# A minibinder at the tryptophan site of a Rieske ferredoxin

A tryptophan gives this site its character. It sits on a strand of our target, a bacterial ferredoxin of the Rieske superfamily, among several lysines and small hydrophobic residues. Every structure and every effect on binding described here was computed, and none was measured.

Here is the target: MQFAAKLAEVPLWGKKLVTVNGEEVVLINDKGTITACENYCPHQGSPMLAGVVKDGAISCPRHGWHYDLANGACTDHPGYTLKTYRVEVVGDDIMIGTATESD

And here is the 69-residue minibinder we started from: SILFIMGPPPDDASPAERAEFIAMVEAYAERNDVYAVSLRTGEPRRVTRDEIAALVNSGEYQFEIRRRQ

The two are predicted to dock like this:
Amino acid sequence: MQFAAKLAEVPLWGKKLVTVNGEEVVLINDKGTITACENYCPHQGSPMLAGVVKDGAISCPRHGWHYDLANGACTDHPGYTLKTYRVEVVGDDIMIGTATESD
Amino acid sequence: SILFIMGPPPDDASPAERAEFIAMVEAYAERNDVYAVSLRTGEPRRVTRDEIAALVNSGEYQFEIRRRQ
Repeated sequence: MQFAAKLAEVPLWGKKLVTVNGEEVVLINDKGTITACENYCPHQGSPMLAGVVKDGAISCPRHGWHYDLANGACTDHPGYTLKTYRVEVVGDDIMIGTATESD
Repeated sequence: SILFIMGPPPDDASPAERAEFIAMVEAYAERNDVYAVSLRTGEPRRVTRDEIAALVNSGEYQFEIRRRQ
């Protein structure tokens, strides 16, 4: 788990871009739950920081493709996956790891 | 440089949650530049504190909080 940001830096319904281990990660406060995804849409690379979060998914700002924040699956076009990260909040600290086998 | 993006509040946000959100964006406007970004077009427009409540209530924008230079 790596420190990503202070909890206060990601207000309710907010998104913040951070860099962790050389990767750009979007932290999302979705109704008080902190989730994390990569910043670049796997479709055409549009920045997900500008995406809209609704019903547990984030939409790509360019074409509106929806990615489930729990598992990264694109519901509009099967076969596309947005990378997501394991998140733990420890006190005021947002800590992230990976749900994938990255080591 | 964008510090973070806020909103939009979800369609089912309560009046109290929406008011708290408006207050948070207004508070950030005191020390930062705030841009309303159209959800339809993606075009940002710098906005003043006095415009924020109406823009939030329209449901048509999210808000970029940018550090003042």

In the starting model, the binder's first strand ran alongside the target, with Leu3, Ile5 and Gly7 making backbone hydrogen bonds to target Lys16, Lys15 and Trp13, respectively. The binder's next loop and first helix gathered around Trp13, while Gln62, on its fourth strand, reached target Lys15 and Ala50.

Each design carried a single binder mutation and was compared with the parent sequence, meaning the best one found up to that point.

## The first helix and the first strand

We began with Tyr28Glu, which was predicted to be beneficial. The tyrosine, in the binder's first helix, had only grazed target Ala8 and Pro11, and the glutamate made no lasting contact at all. Those contacts do not explain the gain, but Glu28 entered the parent sequence.

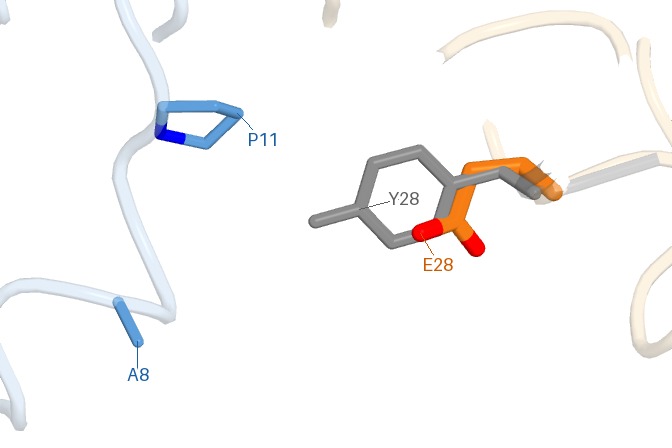
Tyr28Glu near target Ala8 and Pro11, with the old side chain in gray, the new one in orange and target residues in blue. The close-ups each come from a single predicted structure, whose polar contacts are dashed; the text counts only contacts that most of the models share.

Glu17Leu, in the same helix, was predicted to be neutral. Leucine lay against target Trp13 just as glutamate had, while the salt bridge from binder Asp12 to target Lys31 disappeared. A greasier neighbour for the tryptophan brought no net benefit, and Glu17 stayed.

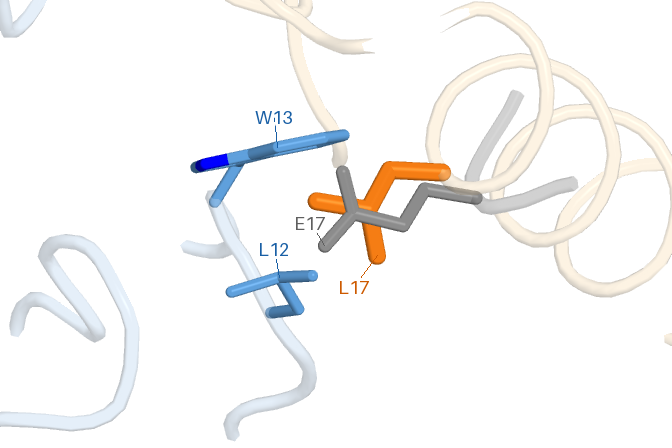
Glu17Leu with target Leu12 and Trp13.

On the first strand, Phe4Pro came out behind in the prediction. Phenylalanine had touched target Pro11 and Lys16, and proline kept only Pro11. New contacts from binder Ile2 to target Lys16 and Leu17, and from binder Leu39 to target Val52, did not compensate. Proline restricts the backbone and has no amide hydrogen, so it probably suited this strand poorly.

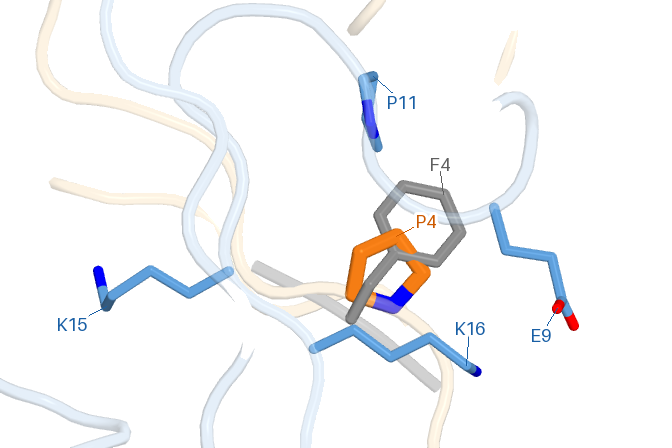
Phe4Pro with target Glu9, Pro11, Lys15 and Lys16.

With Phe4Leu, the modelled interface improved. Leucine also gave up target Lys16, so that loss alone could hardly explain the proline result. It rested against target Pro11 and Gly14, suggesting that a flexible aliphatic side chain fitted this surface better than a flat ring. Leu4 joined Glu28 in the parent sequence.

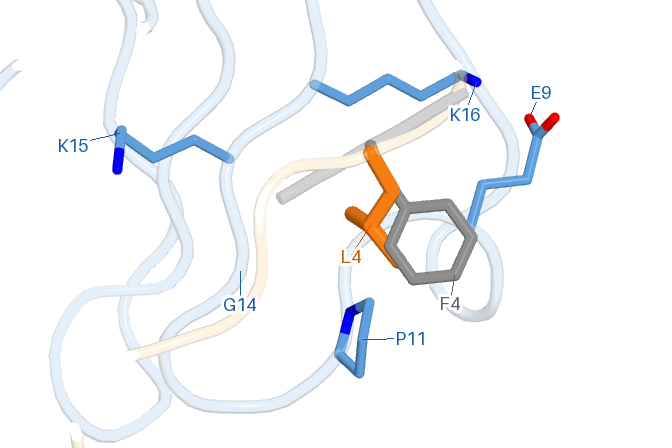
Phe4Leu with target Glu9, Pro11, Gly14, Lys15 and Lys16.

## The loop and helix around Trp13

Just beyond the strand, Gly7Tyr was predicted to be severely damaging. The backbone hydrogen bond to target Trp13 survived. The tyrosine also touched target Trp13, Gly14, Lys15, Ile28 and Val53 and hydrogen-bonded to the backbone of Asn29, while binder Gln62 gained a bond to Lys15. But binder Pro8 left target Val52, and binder Ala13 left Trp13. The ring seems to have made its contacts by pushing the loop out of place.

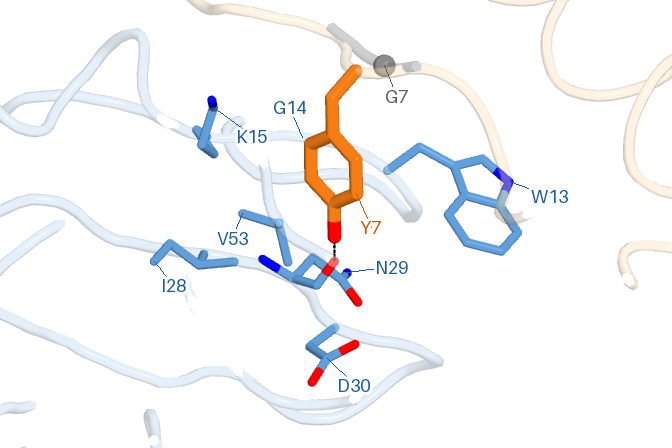
Gly7Tyr with target Trp13, Gly14, Lys15, Ile28, Asn29, Asp30 and Val53.

Further along the loop, Pro10Arg was predicted to be deleterious. Arginine retained the proline's contact with target Trp13 and added one with Lys31, which brought positive charges together. Binder Pro8 again lost target Val52. Charge repulsion is a plausible cause, perhaps along with a shift in the loop.

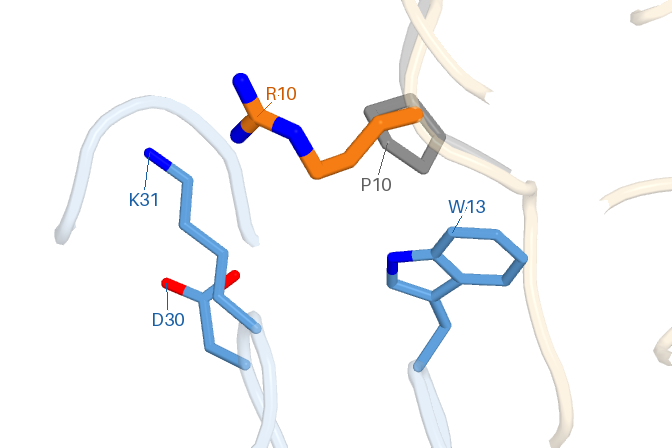
Pro10Arg with target Trp13, Asp30 and Lys31.

Back in the helix, Glu28Arg was predicted to be tolerated. Where glutamate had stayed clear of the target, arginine brushed its Ala8 and Pro11. Since reversing the charge made so little difference, the earlier gain probably did not depend on a negative charge. The parent sequence kept Glu28.

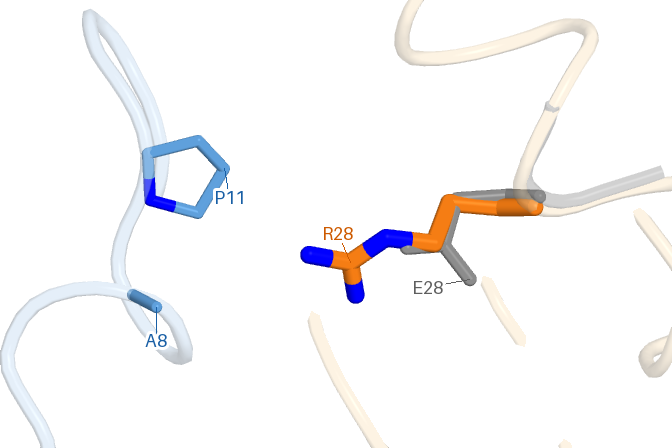
Glu28Arg near target Ala8 and Pro11.

The loop mutation Asp11Gly left the modelled interface about level. Although the aspartate had formed a salt bridge with target Lys54 in the starting design, it made only glancing contact in this parent, and glycine made none. There was apparently little to lose, and Asp11 remained.

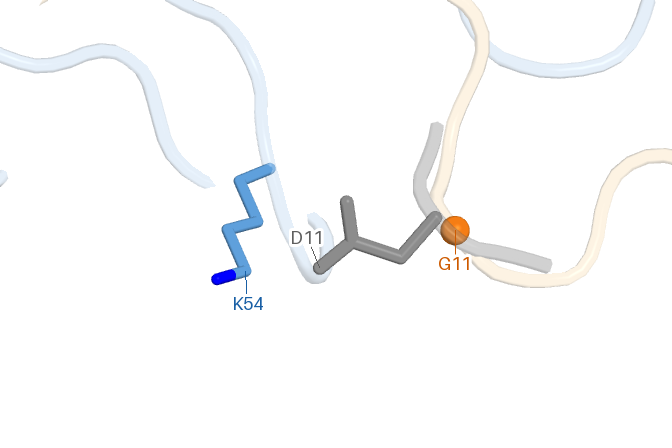
Asp11Gly near target Lys54.

Pro8Phe came out far behind in the prediction. Phenylalanine still met target Val52, and binder Met6 gained contact with target Pro11, but the neighbouring Gly7 lost its backbone hydrogen bond to Trp13. The proline's rigid ring may have been shaping the loop as well as covering the valine.

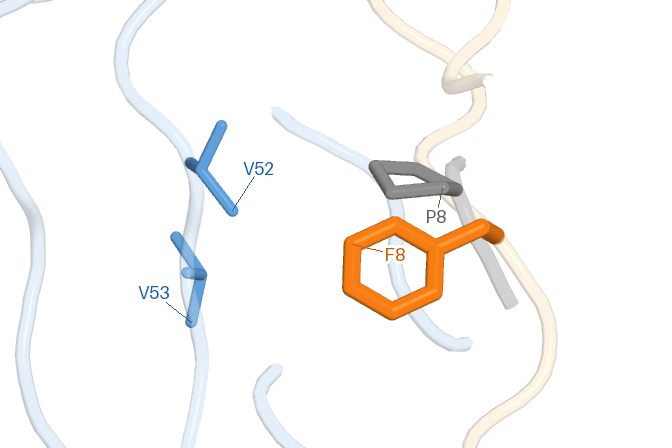
Pro8Phe with target Val52 and Val53.

The modelled interface deteriorated with Phe21Tyr, a mutation that added just a hydroxyl group in the first helix. Both rings lay against target Trp13, so the contacts leave the result unexplained. One possibility is that a polar group was costly in this hydrophobic spot.

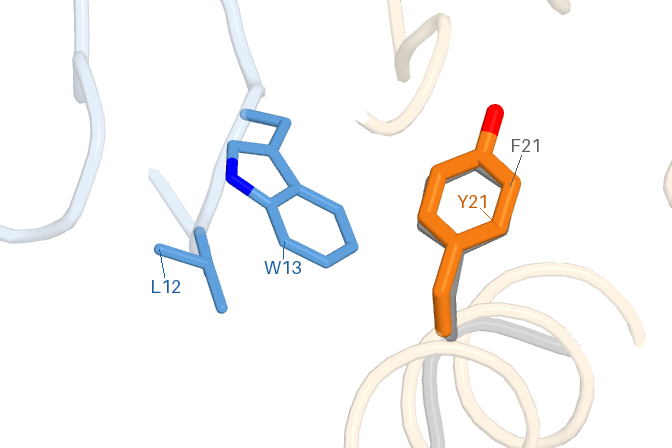
Phe21Tyr with target Leu12 and Trp13.

## Near Leu49, Ala50 and Lys31

At the binder's amino terminus, Ile2Val was predicted to be neutral. Either side chain only skimmed target Leu49, so trimming a carbon presumably removed little. The parent sequence kept its isoleucine.

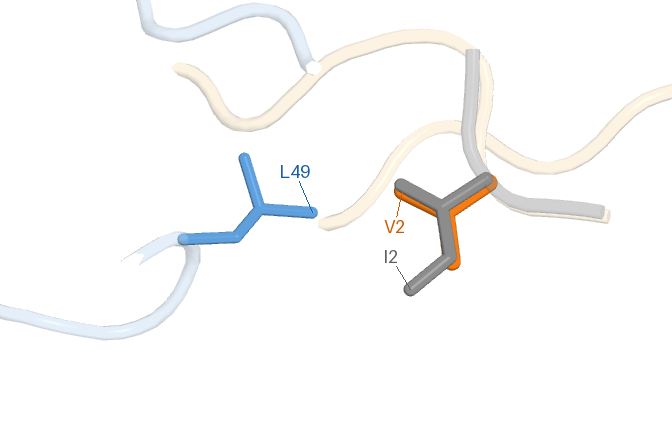
Ile2Val near target Leu49.

On the fourth strand, Gln62Tyr was predicted to be strongly deleterious. Glutamine had hydrogen-bonded to the backbone of target Ala50, whereas tyrosine simply leaned against that residue. Surface contact seemed a poor substitute for a well-placed polar bond.

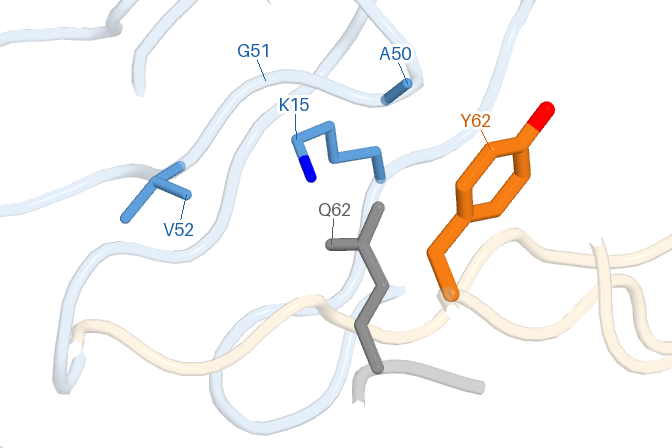
Gln62Tyr with target Lys15, Ala50, Gly51 and Val52.

Across the site, in the loop, Asp12Trp came out behind in the prediction. The aspartate's salt bridge with target Lys31 gave way to simple contact with the tryptophan, and binder Glu17 lost touch with target Trp13. Losing the charge pair may have contributed, but it had also vanished in the neutral Glu17Leu design, so the new bulk may have mattered too.

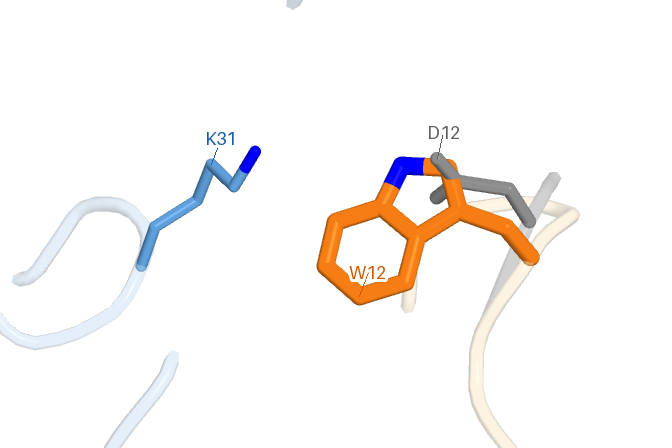
Asp12Trp with target Lys31.

## Around Val52

With Pro8Asn, the modelled interface deteriorated sharply. The proline had covered target Val52, and the polar asparagine found no stable partner. Phenylalanine had kept that contact and still fared very poorly, so the position probably needed proline's shape along with its hydrophobic surface.

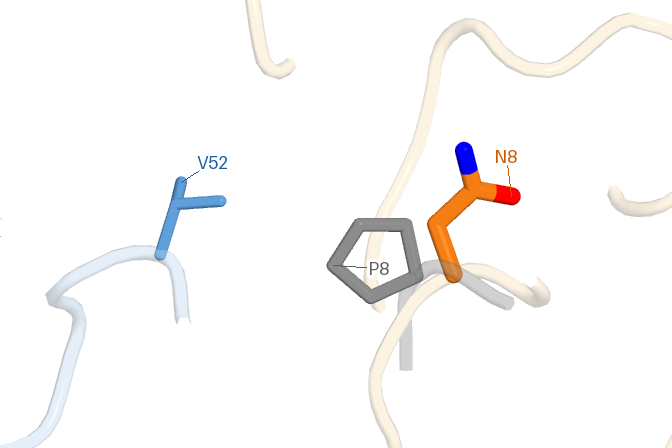
Pro8Asn near target Val52.

Gln62Val was predicted to be highly damaging. Valine is short and has no side-chain hydrogen-bonding group. It lost the glutamine's bond to the backbone of target Ala50 and made no persistent contact in its place.

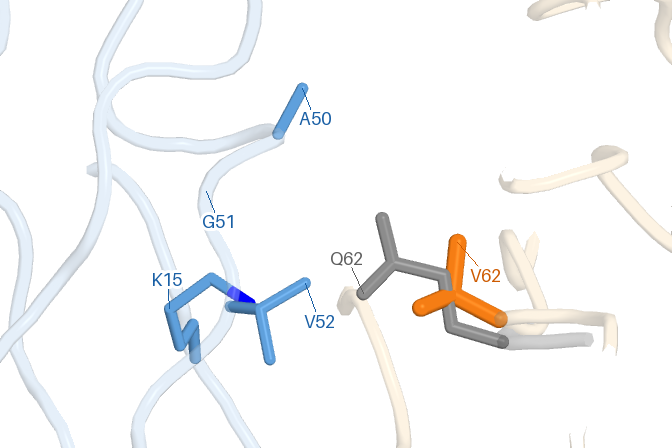
Gln62Val with target Lys15, Ala50, Gly51 and Val52.

For Gln62Ile, the prediction put the design far behind. The slightly longer isoleucine did reach target Ala50, but without the hydrogen bond. Tyrosine, valine and isoleucine had all lost that bond, whether or not they touched the alanine, which points to the glutamine's amide as the feature that mattered.

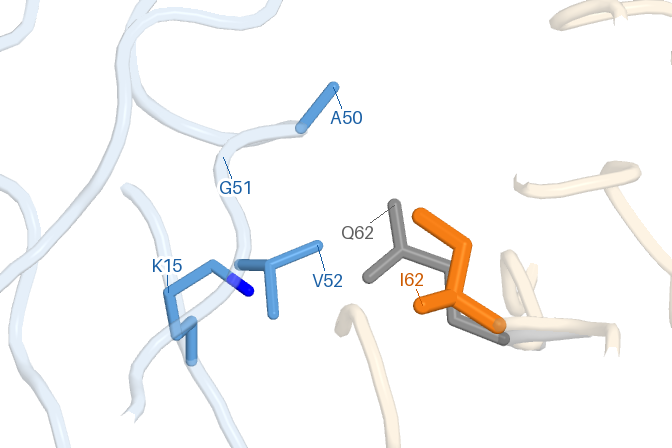
Gln62Ile with target Lys15, Ala50, Gly51 and Val52.

Gly7Ser was predicted to be strongly deleterious. Serine preserved the backbone bond to target Trp13 and added a hydrogen bond to Lys15, while binder Glu20 and Met24 came into contact with the tryptophan. Yet binder Pro10 and Ala13 came away from Trp13, and Pro8 from target Val52. Even a small side chain seemed to disturb the loop, suggesting that it relied on glycine's small size or backbone freedom.

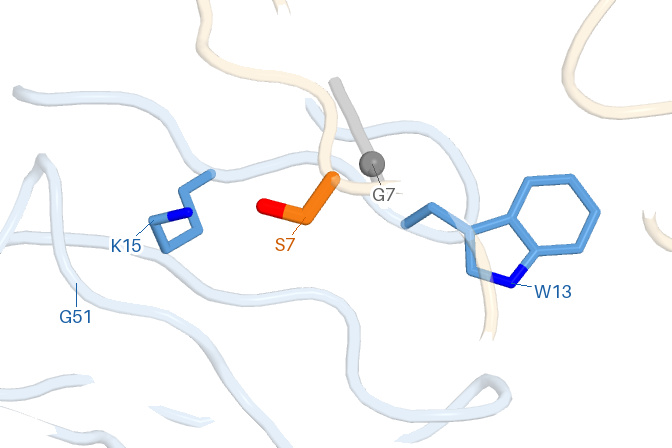
Gly7Ser with target Trp13, Lys15 and Gly51.

## The lysine patch and the nearby helix

Pro10Glu was predicted to be advantageous. Glutamate gave up the proline's contact with target Trp13 and lay against target Lys31 and Lys54. It formed a salt bridge with Lys31 and a hydrogen bond to the backbone of target Asp55. These gains apparently outweighed the nearby negative charges of target Asp30 and Asp55. Set beside the arginine result, this suggests that the lysines favored an acid here. Glu10 was carried into the parent sequence.

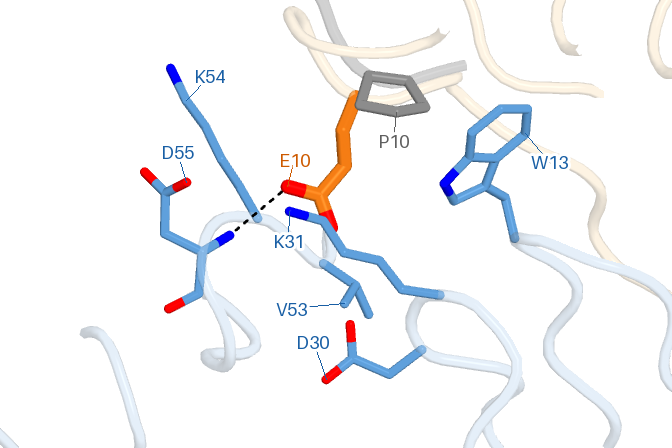
Pro10Glu with target Trp13, Asp30, Lys31, Val53, Lys54 and Asp55.

In the first helix, Ala16Arg was predicted to be tolerated. Neither side chain engaged the target, which fits the lack of change, and the alanine stayed.

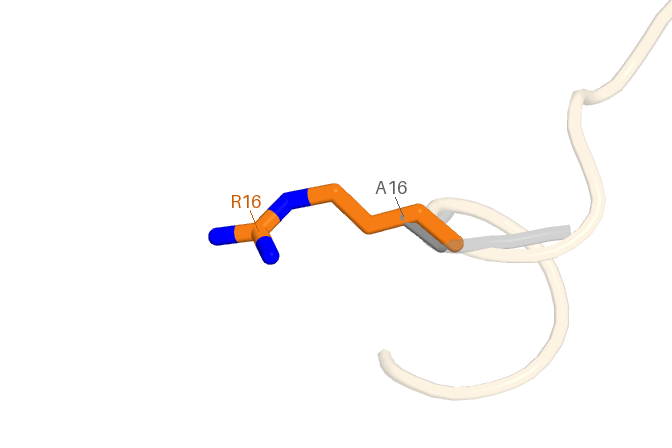
Ala16Arg, with no target residue close enough to be drawn.

## The whole interface

The best design combined Phe4Leu, Pro10Glu and Tyr28Glu. It came out far ahead of the starting design in the prediction, and its interface was modelled with confidence.

Its sequence was: SILLIMGPPEDDASPAERAEFIAMVEAEAERNDVYAVSLRTGEPRRVTRDEIAALVNSGEYQFEIRRRQ

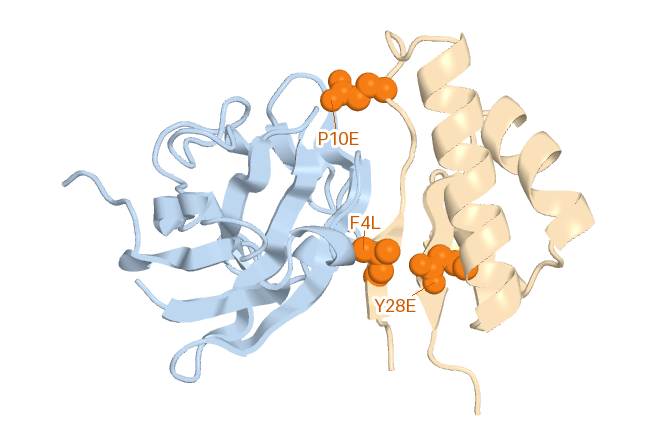
The final complex, with the target in pale blue, the binder in pale orange and the side chains that differ from the start as orange spheres.

So what did this target want? The predictions favored a binder strand paired through its backbone with target Lys15 and Lys16, carrying an aliphatic leucine at position 4 against target Pro11 and Gly14. They favored glycine at binder position 7, bonded to the backbone of Trp13, followed by proline at 8 over target Val52. Binder Pro9, Ala13 and Phe21 surrounded the tryptophan, with a plain phenyl ring preferred at 21.

On the polar side, the predictions favored acids at binder positions 10 and 12, facing target Lys31, and glutamine at 62 to bond with the backbone of target Ala50. Binder positions 2, 11, 16 and 17 accepted the substitutions tried, and at 28 glutamate and arginine served about equally.

The changes to avoid, by these predictions, were a side chain at 7, replacement of the proline at 8 and a hydrophobic or aromatic residue at 62. Smaller penalties came with proline at 4, a positive charge at 10, tryptophan at 12 and a hydroxyl on the ring at 21.